# An antibody Fv against the bacterial UPF0235 protein YggU

The target, YggU: MTRCEDGLVLRLYIQPKASRDSIVGLHGDEVKVAITAPPVDGQANSHLIKFLGKQFRVAKSQIVIEKGELGRHKQVKIIHPQQIPPEITALTE

The starting Fv, numbered sequentially along each chain: VH: QVQLVQSGAEVKKPGASVKVSCKAFGYTSTILYMHWVRQAPGQGLEWVGSIRFSDGDTNYAQKFQGRVTMTRDTSISTAYMELSRLRSDDTAVYYCAREELTEGYKMIWGQGTMVTVSS VL: DIQMTQSPSSVSASVGDRVTIACRASESVGYSLNWYQQRPGKAPQLLIYAASYLQSGVPSRFSGSGSGTDFTLTINSLQPEDFATYYCQQDYSSPWTFGGGTKLEIK

This is the structural model for those sequences.
């Protein structure tokens, strides 16, 4: 996870079909994020972006999947987050 | 390369309904939302509403609430907007715009559909 | 609804000029501000998202700045293909709203 001048870059491991949406913790060197959506036709991505937007209080246009659009391993940039979730604060320096 | 192709121009009488389609071709990315935006002749852009492609969840601008219905058919990559009880001030070009997450934020637009409402 | 007010409504400029277009939101939208270009007879095209991020393929002579309520689109070294109408748009809250547009005419 990397801070930059205009945002926060996260390396994520996505677990679909979870019982609830949550930022779980570390999974190796990635942040594990559980989402309730199935991994079908971008449902996971659209649900993930909505969840992250709520967690960081940003519009969808401020959340950019830089790598891993089709996989469970994603690099995501949060542009100008208005809020940092406590789970992320606990993992950052 | 994704392209959005909309249905052809429509001429309608006041009180009628119109249904505009928007089909995606060359699909290679995950769609988030399909938006509908209209533009009256010589005027600016006005958001009508959106539909989340994954589950069909809709969100309409209040001025269209009760007159607009947005649907999609994921099997043919097509979105629809139906506007009822047409009046002359609904005359506009109606655009579909596809919100995507691929290598940054993208918005891909259809060519527009002219809807003319005249008595 | 959040009102978006653009100024000027139109501007004439020469090739090579620097042009700035202002956009003001009636309440804070943070960085949730996009800029669109619409050439005559064409659909709008996204230029800038999140106040200052260029969409892929947009020339670097375009830049965006601002946050909160006051935003600026700047075109450095104006080119003939930049003749168009420019719209700001907030995606902070529903409904999405557009500015009234700025028509850029090149002499």
């Amino acid at each position: 996870m990397t801070r930059c001048e205009d945002g926060l870059v996260l390396r994520l491991y996505i677990q679909p079909k979870a019982s609830r949406d949550s930022i779980v913790g570390l999974h190796g060197d990635e942040v594990k994020v559980a989402i309730t959506a199935p991994p079908v036709d971008g449902q996971a991505n659209s649900h993930l972006i909505k969840f992250l937007g709520k967690q960081f209080r940003v519009a969808k246009s401020q959340i950019v999947i830089e790598k891993g659009e089709l996989g469970r391993h994603k690099q995501v940039k949060i542009i100008h987050p208005q809020q940092i979730p406590p789970e992320i604060t606990a993992l950052t320096e | 390369q994704v392209q959005l192709v909309q249905s052809g121009a429509e001429v309608k009488k006041p009180g009628a309904s119109v249904k505009v389609s928007c089909k995606a071709f060359g699909y290679t990315s995950t769609i988030l939302y399909m938006h509908w935006v209209r533009q009256a002749p010589g005027q600016g852009l006005e958001w009508v509403g959106s539909i989340r492609f994954s589950d069909g969840d809709t969100n309409y601008a209040q001025k269209f609430q009760g007159r607009v219905t947005m649907t999609r058919d994921t099997s043919i990559s097509t979105a629809y907007m139906e506007l009822s009880r047409l009046r002359s001030d609904d005359t506009a070009v109606y655009y579909c715009a596809r919100e995507e997450l691929t290598e940054g934020y993208k918005m891909i637009w259809g060519q527009g559909t002219m809807v003319t409402v005249s008595s | 609804d959040i009102q978006m007010t653009q100024s000027p409504s139109s501007v004439s400029a020469s090739v090579g000029d620097r042009v700035t277009i202002a956009c003001r939101a009636s309440e804070s939208v943070g960085y949730s501000l996009n800029w669109y270009q619409q050439r005559p007879g064409k659909a709008p095209q996204l230029l800038i998202y999140a106040a200052s991020y260029l969409q892929s393929g947009v020339p670097s002579r375009f830049s965006g700045s601002g946050s909160g309520t006051d935003f600026t689109l700047t075109i450095n070294s104006l080119q003939p293909e930049d003749f168009a109408t420019y719209y700001c748009q907030q995606d902070y809250s529903s409904p999405w709203t557009f500015g009234g547009g700025t028509k850029l005419e090149i002499k």

All structures and outcomes here were computed, and none was checked by experiment.

## The aromatics and serines of the starting interface

Trial 1 was light-chain S32->Y, and in summary it was a predicted setback relative to the starting design, our first reference. This CDR-L1 serine had hydrogen-bonded to target Q62. With tyrosine the complex could not be placed reliably, so I could only infer that the ring was too bulky for the site.

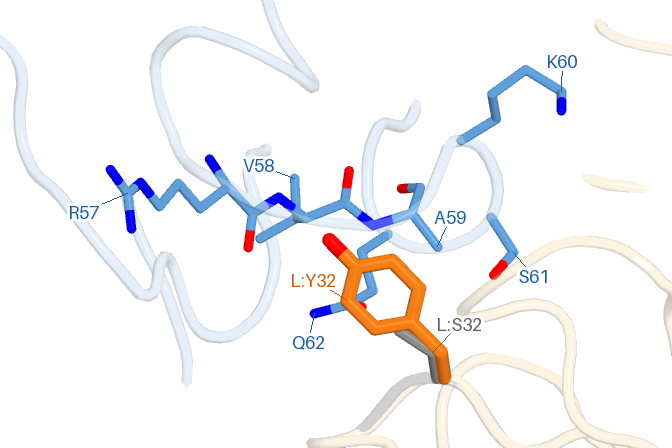
Light-chain S32->Y laid onto the earlier pose beside target R57 to Q62, with the old side chain gray, the new one orange and target residues blue. Dashes in these pictures mark polar contacts in a single prediction; only those that persist from model to model count as bonds in the text.

After heavy-chain Y105->S in trial 2, the binder showed a loss in predicted affinity. The CDR-H3 tyrosine had rested against target S61, in a short helical turn. The variant gave no trustworthy structure, but a serine would hardly cover the surface that the ring had.

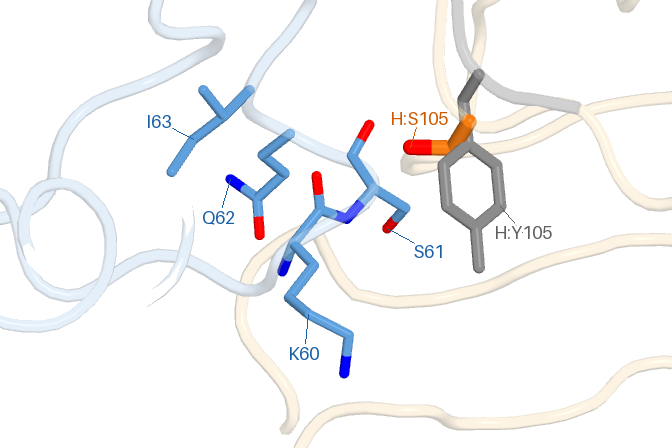
Heavy-chain Y105->S laid onto the earlier pose, with target K60 to I63.

In trial 3, our model estimated that heavy-chain L32->Y + light-chain Y53->T diminished binding. The CDR-H1 leucine had lain against target S46, while the CDR-L2 tyrosine had hydrogen-bonded to target D6 and K77 and leaned on I79. Threonine was probably too short to do all that, but with two changes and an uncertain structure I could not assign the blame.

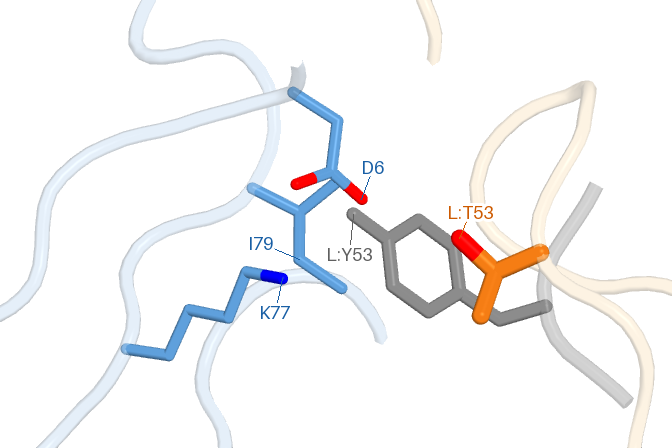
Light-chain Y53->T, with target D6, K77 and I79.

The short version for trial 4, heavy-chain Y105->R + light-chain Y31->L, was worse predicted binding. The heavy-chain ring had covered target S61, and the light-chain ring, in CDR-L1, had met target H80. Losing either flat surface might have been costly, though no dependable pose emerged to show how.

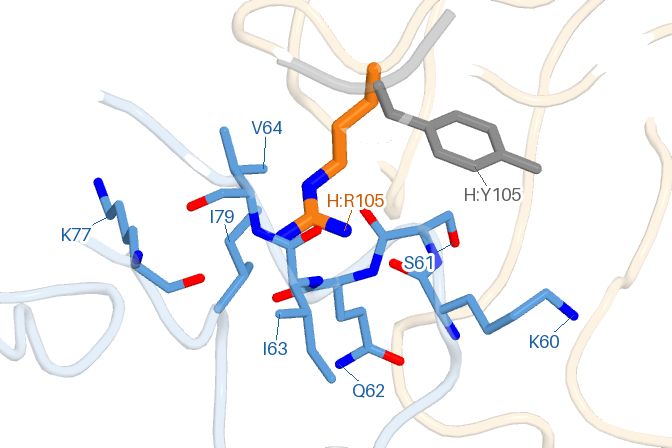
Heavy-chain Y105->R laid onto the earlier pose, with target K60 to V64, K77 and I79.

Trial 5, heavy-chain S54->R, probably left the binder holding the target less tightly, going by the prediction. This CDR-H2 serine had sat against target Q43 and hydrogen-bonded to S46 on the same helix. The variant's placement was uncertain, but I suspected that a long, charged arginine fitted poorly there. The starting design remained the reference.

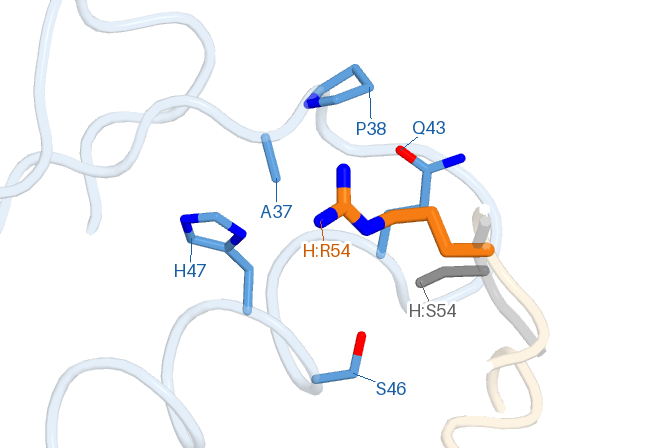
Heavy-chain S54->R laid onto the earlier pose, with target A37, P38, Q43, S46 and H47.

## The heavy chain opposite target K50 and I65

Trial 6 combined heavy-chain R52->Q + heavy-chain E103->P, and amounted to a predicted improvement. The CDR-H2 arginine had held a positive charge close to target K50, whereas the neutral glutamine only grazed target S46 and K50. In CDR-H3, the glutamate had brushed target I65, and the proline brushed both V64 and I65. Nearby, heavy-chain L101 gained contact with target K60, and heavy-chain T102 with target I65 and E69.

Relief of charge repulsion was one plausible reason, and a proline stiffening the loop in a useful shape was another. Neither change was tested alone, and both were carried into the new reference.

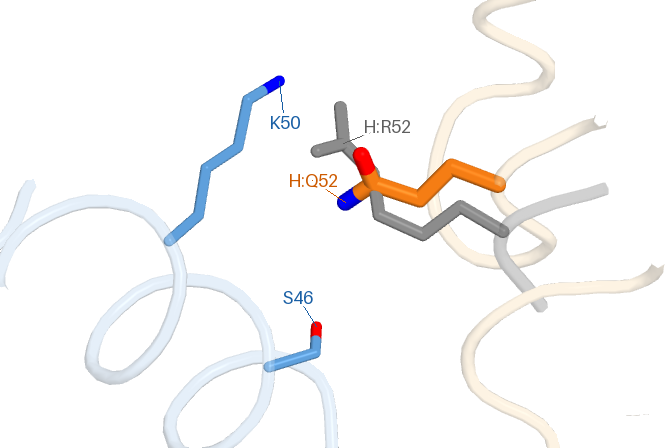
Heavy-chain R52->Q, with target S46 and K50.

## CDR-L1 opposite target Q62 and H80

After light-chain Y31->F in trial 7, modelled affinity was about level with the reference. Phenylalanine lay against target H80 as tyrosine had, which suggested that the hydroxyl contributed little. The reference kept its tyrosine.

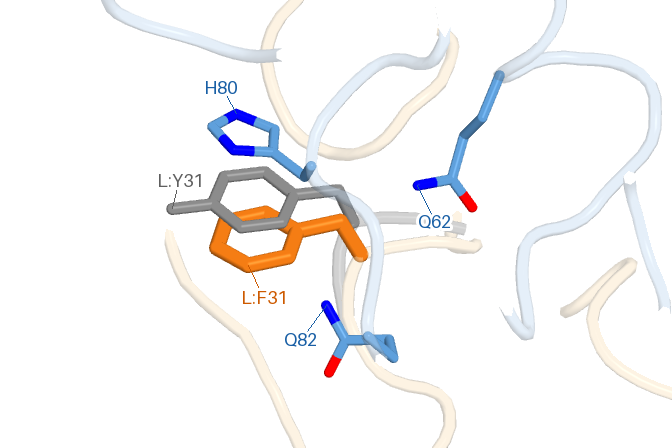
Light-chain Y31->F, with target Q62, H80 and Q82.

Trial 8 repeated light-chain S32->Y on the current reference, and our model estimated that it diminished binding sharply. Once more the serine that bonded to target Q62 was gone, and no credible complex formed in the calculation. The heavy-chain changes had apparently made this site no more tolerant of a large ring.

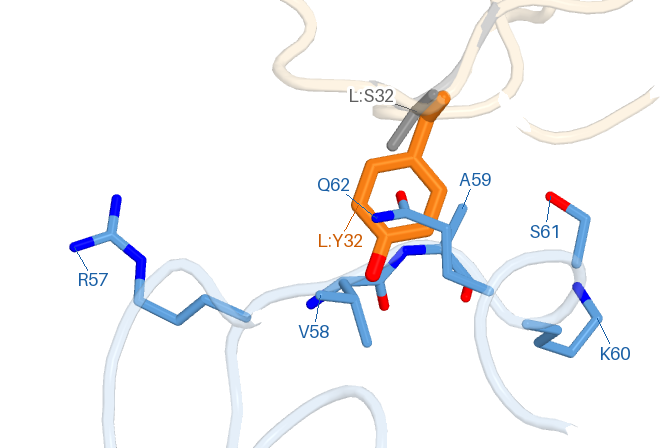
Light-chain S32->Y laid onto the earlier pose, with target R57 to Q62.

For trial 9, light-chain Y31->T, the short version was much worse predicted binding. A small, branched side chain replaced the ring against target H80. There was no reliable pose to inspect, but threonine presumably lacked the reach to maintain that contact.

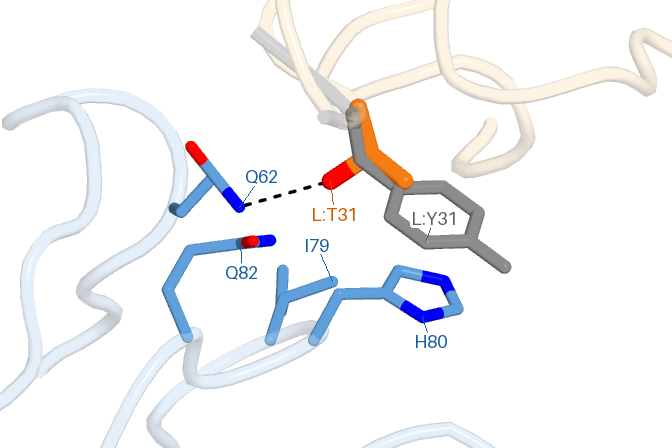
Light-chain Y31->T, with target Q62, I79, H80 and Q82.

Light-chain Y31->L, in trial 10, was expected to leave the binder holding on far less tightly. Its structure was also uncertain. Since phenylalanine had been tolerated while leucine and threonine had not, I inferred that target H80 favored a flat aromatic partner, and that hydrophobicity alone was insufficient. The reference was still the trial 6 design.

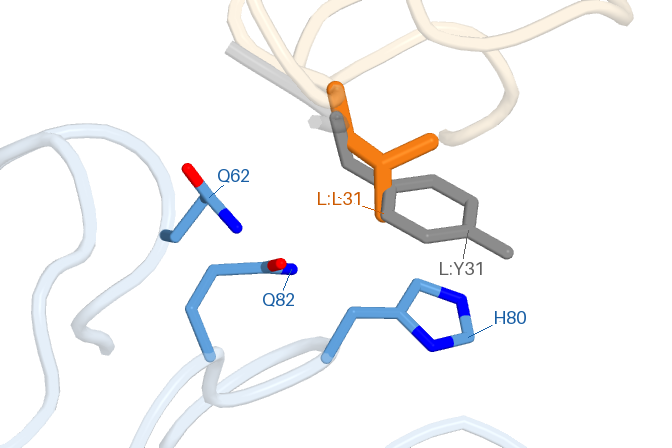
Light-chain Y31->L, with target Q62, H80 and Q82.

## CDR-H1 and the helix beginning at target Q43

Trial 11, heavy-chain I31->D, came out as a computed improvement. The isoleucine had made no lasting contact with the target. Aspartate settled against target G42, Q43, N45 and S46, hydrogen-bonding to the backbone of N45 and S46 and to the S46 side chain. Elsewhere, heavy-chain L101 came to touch target S46, and light-chain Y92 gained a hydrogen bond to target R57.

The first turn of a helix exposes backbone NH groups that have no partners within the helix. A short side chain with oxygen acceptors can cap them, which isoleucine cannot, and that seemed the likeliest explanation. This variant became the reference.

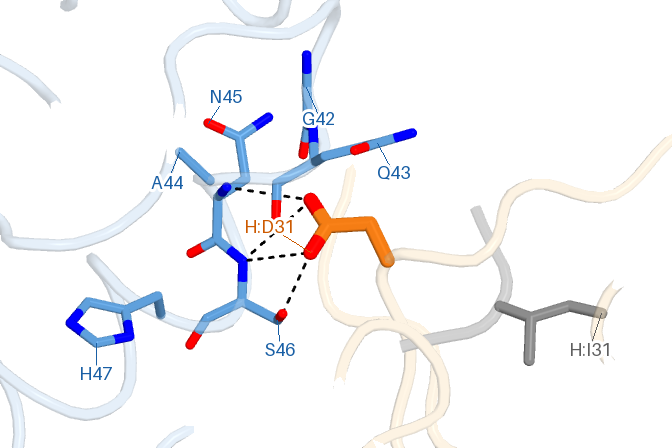
Heavy-chain I31->D, with the old binder laid onto the new pose beside target G42 to H47.

## CDR-H3 and the neighboring light-chain loops

After heavy-chain Y105->W + light-chain Y31->F in trial 12, the binder lost predicted affinity. Tryptophan still met target S61 and phenylalanine still met target H80, but light-chain D91 lost its contact with target A59. The phenylalanine had been neutral on an earlier reference, so I suspected that the larger tryptophan disturbed its neighbors, although it was never tested alone. Neither change was kept.

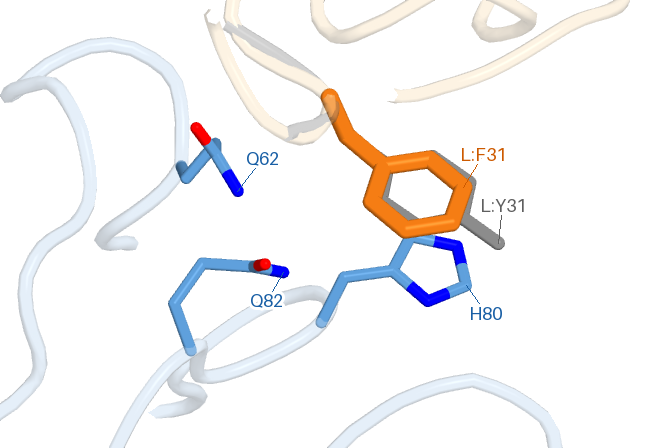
Light-chain Y31->F, with target Q62, H80 and Q82.

In trial 13, our model estimated that light-chain S94->E boosted binding. Neither residue at this CDR-L3 position touched the target consistently, so the contacts did not explain the result. A longer-range attraction to a positive residue such as target K50 was conceivable, but only a guess. The glutamate was carried forward in the new reference.

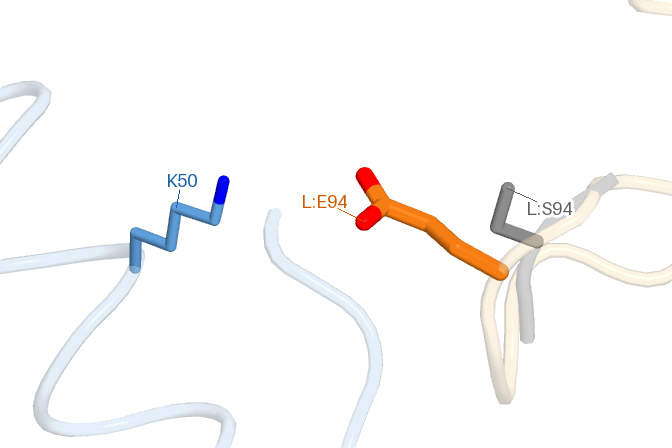
Light-chain S94->E, with target K50.

Trial 14 was heavy-chain Y105->R alone, and in short, predicted binding was far worse. Arginine stayed against target S61 and even added a hydrogen bond to it, so the contacts alone did not account for the drop. Partly burying a positive charge near target K60 may have cost more than that bond returned. Together with the serine and tryptophan variants, this suggested a site suited to an uncharged ring of tyrosine's size, and the reference retained it.

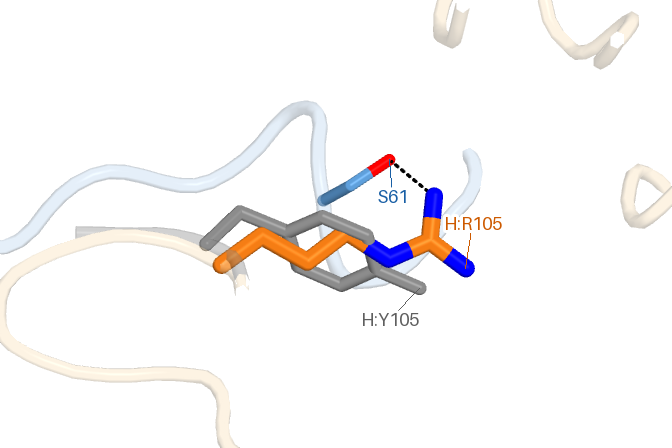
Heavy-chain Y105->R, with target S61.

## Heavy-chain position 31 and target S46

Heavy-chain D31->H, in trial 15, probably loosened the binder's hold, according to the calculation. In the reference, aspartate lay along target G42, Q43, N45 and S46, bonding to both the backbone and side chain of S46. Histidine shifted toward the preceding loop, touching target D41, G42 and Q43 and bonding to the backbone of D41 and Q43.

Heavy-chain Y33 also lost contact with target S46 and K50, and heavy-chain Q52 lost a hydrogen bond it had by then formed with target S46. The ring seemed unable to tuck against the helix as aspartate did, and it was not kept.

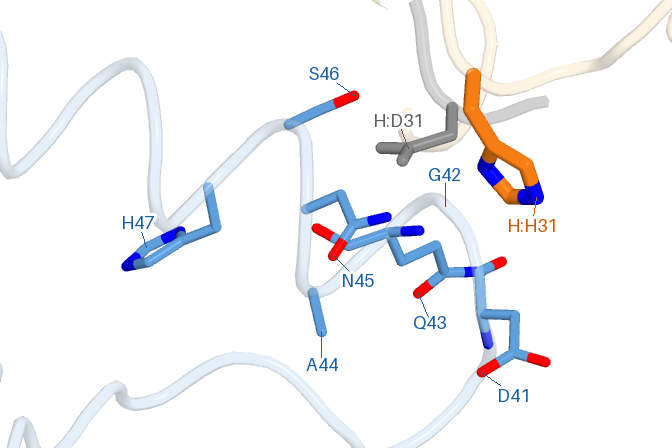
Heavy-chain D31->H, with target D41 to H47.

Trial 16, heavy-chain D31->N, was in summary a neutral change in predicted binding. Asparagine sat against target Q43, N45 and S46, bonded to the backbone of G42, N45 and S46, and kept the bond to the S46 side chain. Hydrogen bonds from heavy-chain Q52 to target S46 and from light-chain D91 to target S61 disappeared, with no evident net cost. I took this to mean that compact shape and hydrogen bonding mattered more here than negative charge. The aspartate stayed.

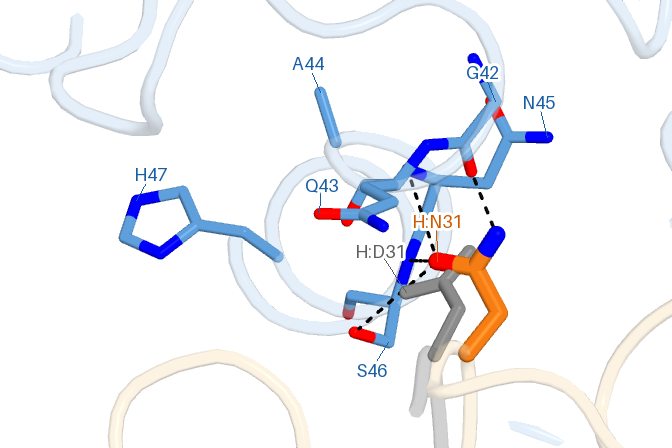
Heavy-chain D31->N, with target G42 to H47.

## The whole interface

The best design was that of trial 13, carrying heavy-chain I31->D + R52->Q + E103->P and light-chain S94->E. It was predicted to bind far better than the start, and its interface was modelled with confidence.

Its sequence was: VH: QVQLVQSGAEVKKPGASVKVSCKAFGYTSTDLYMHWVRQAPGQGLEWVGSIQFSDGDTNYAQKFQGRVTMTRDTSISTAYMELSRLRSDDTAVYYCAREELTPGYKMIWGQGTMVTVSS VL: DIQMTQSPSSVSASVGDRVTIACRASESVGYSLNWYQQRPGKAPQLLIYAASYLQSGVPSRFSGSGSGTDFTLTINSLQPEDFATYYCQQDYSEPWTFGGGTKLEIK

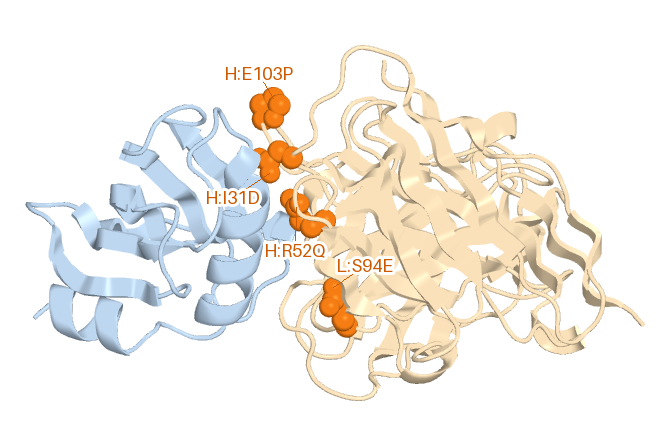
The whole final complex, with the target pale blue, the binder pale orange and side chains that differ from the start as orange spheres.

Along the target helix from Q43 to K50, the predictions favored a short hydrogen-bond acceptor, aspartate or asparagine, at heavy-chain 31, and serine over arginine at heavy-chain 54. They also favored neutral heavy-chain Q52 and the CDR-H3 proline P103 as a pair, and light-chain E94 for reasons that stayed unclear. Around target S61, Q62 and H80, they preferred tyrosine at heavy-chain 105, a small serine at light-chain 32, and tyrosine or phenylalanine at light-chain 31.

Other residues carried the modelled interface without being tested singly. Heavy-chain E99 formed a salt bridge with target K60, heavy-chain Y33 and L101 spanned target S46 and K60, and heavy-chain T102 met target I65 and E69. Light-chain Y49 and D91 engaged target S61, light-chain Y53 reached target D6 and I79, and light-chain Y92 lay against target R57.

The predictions argued against arginine near target K50 or S61, against bulky rings at light-chain 32 or heavy-chain 31, and against giving up the aromatic side chains at light-chain 31 and heavy-chain 105.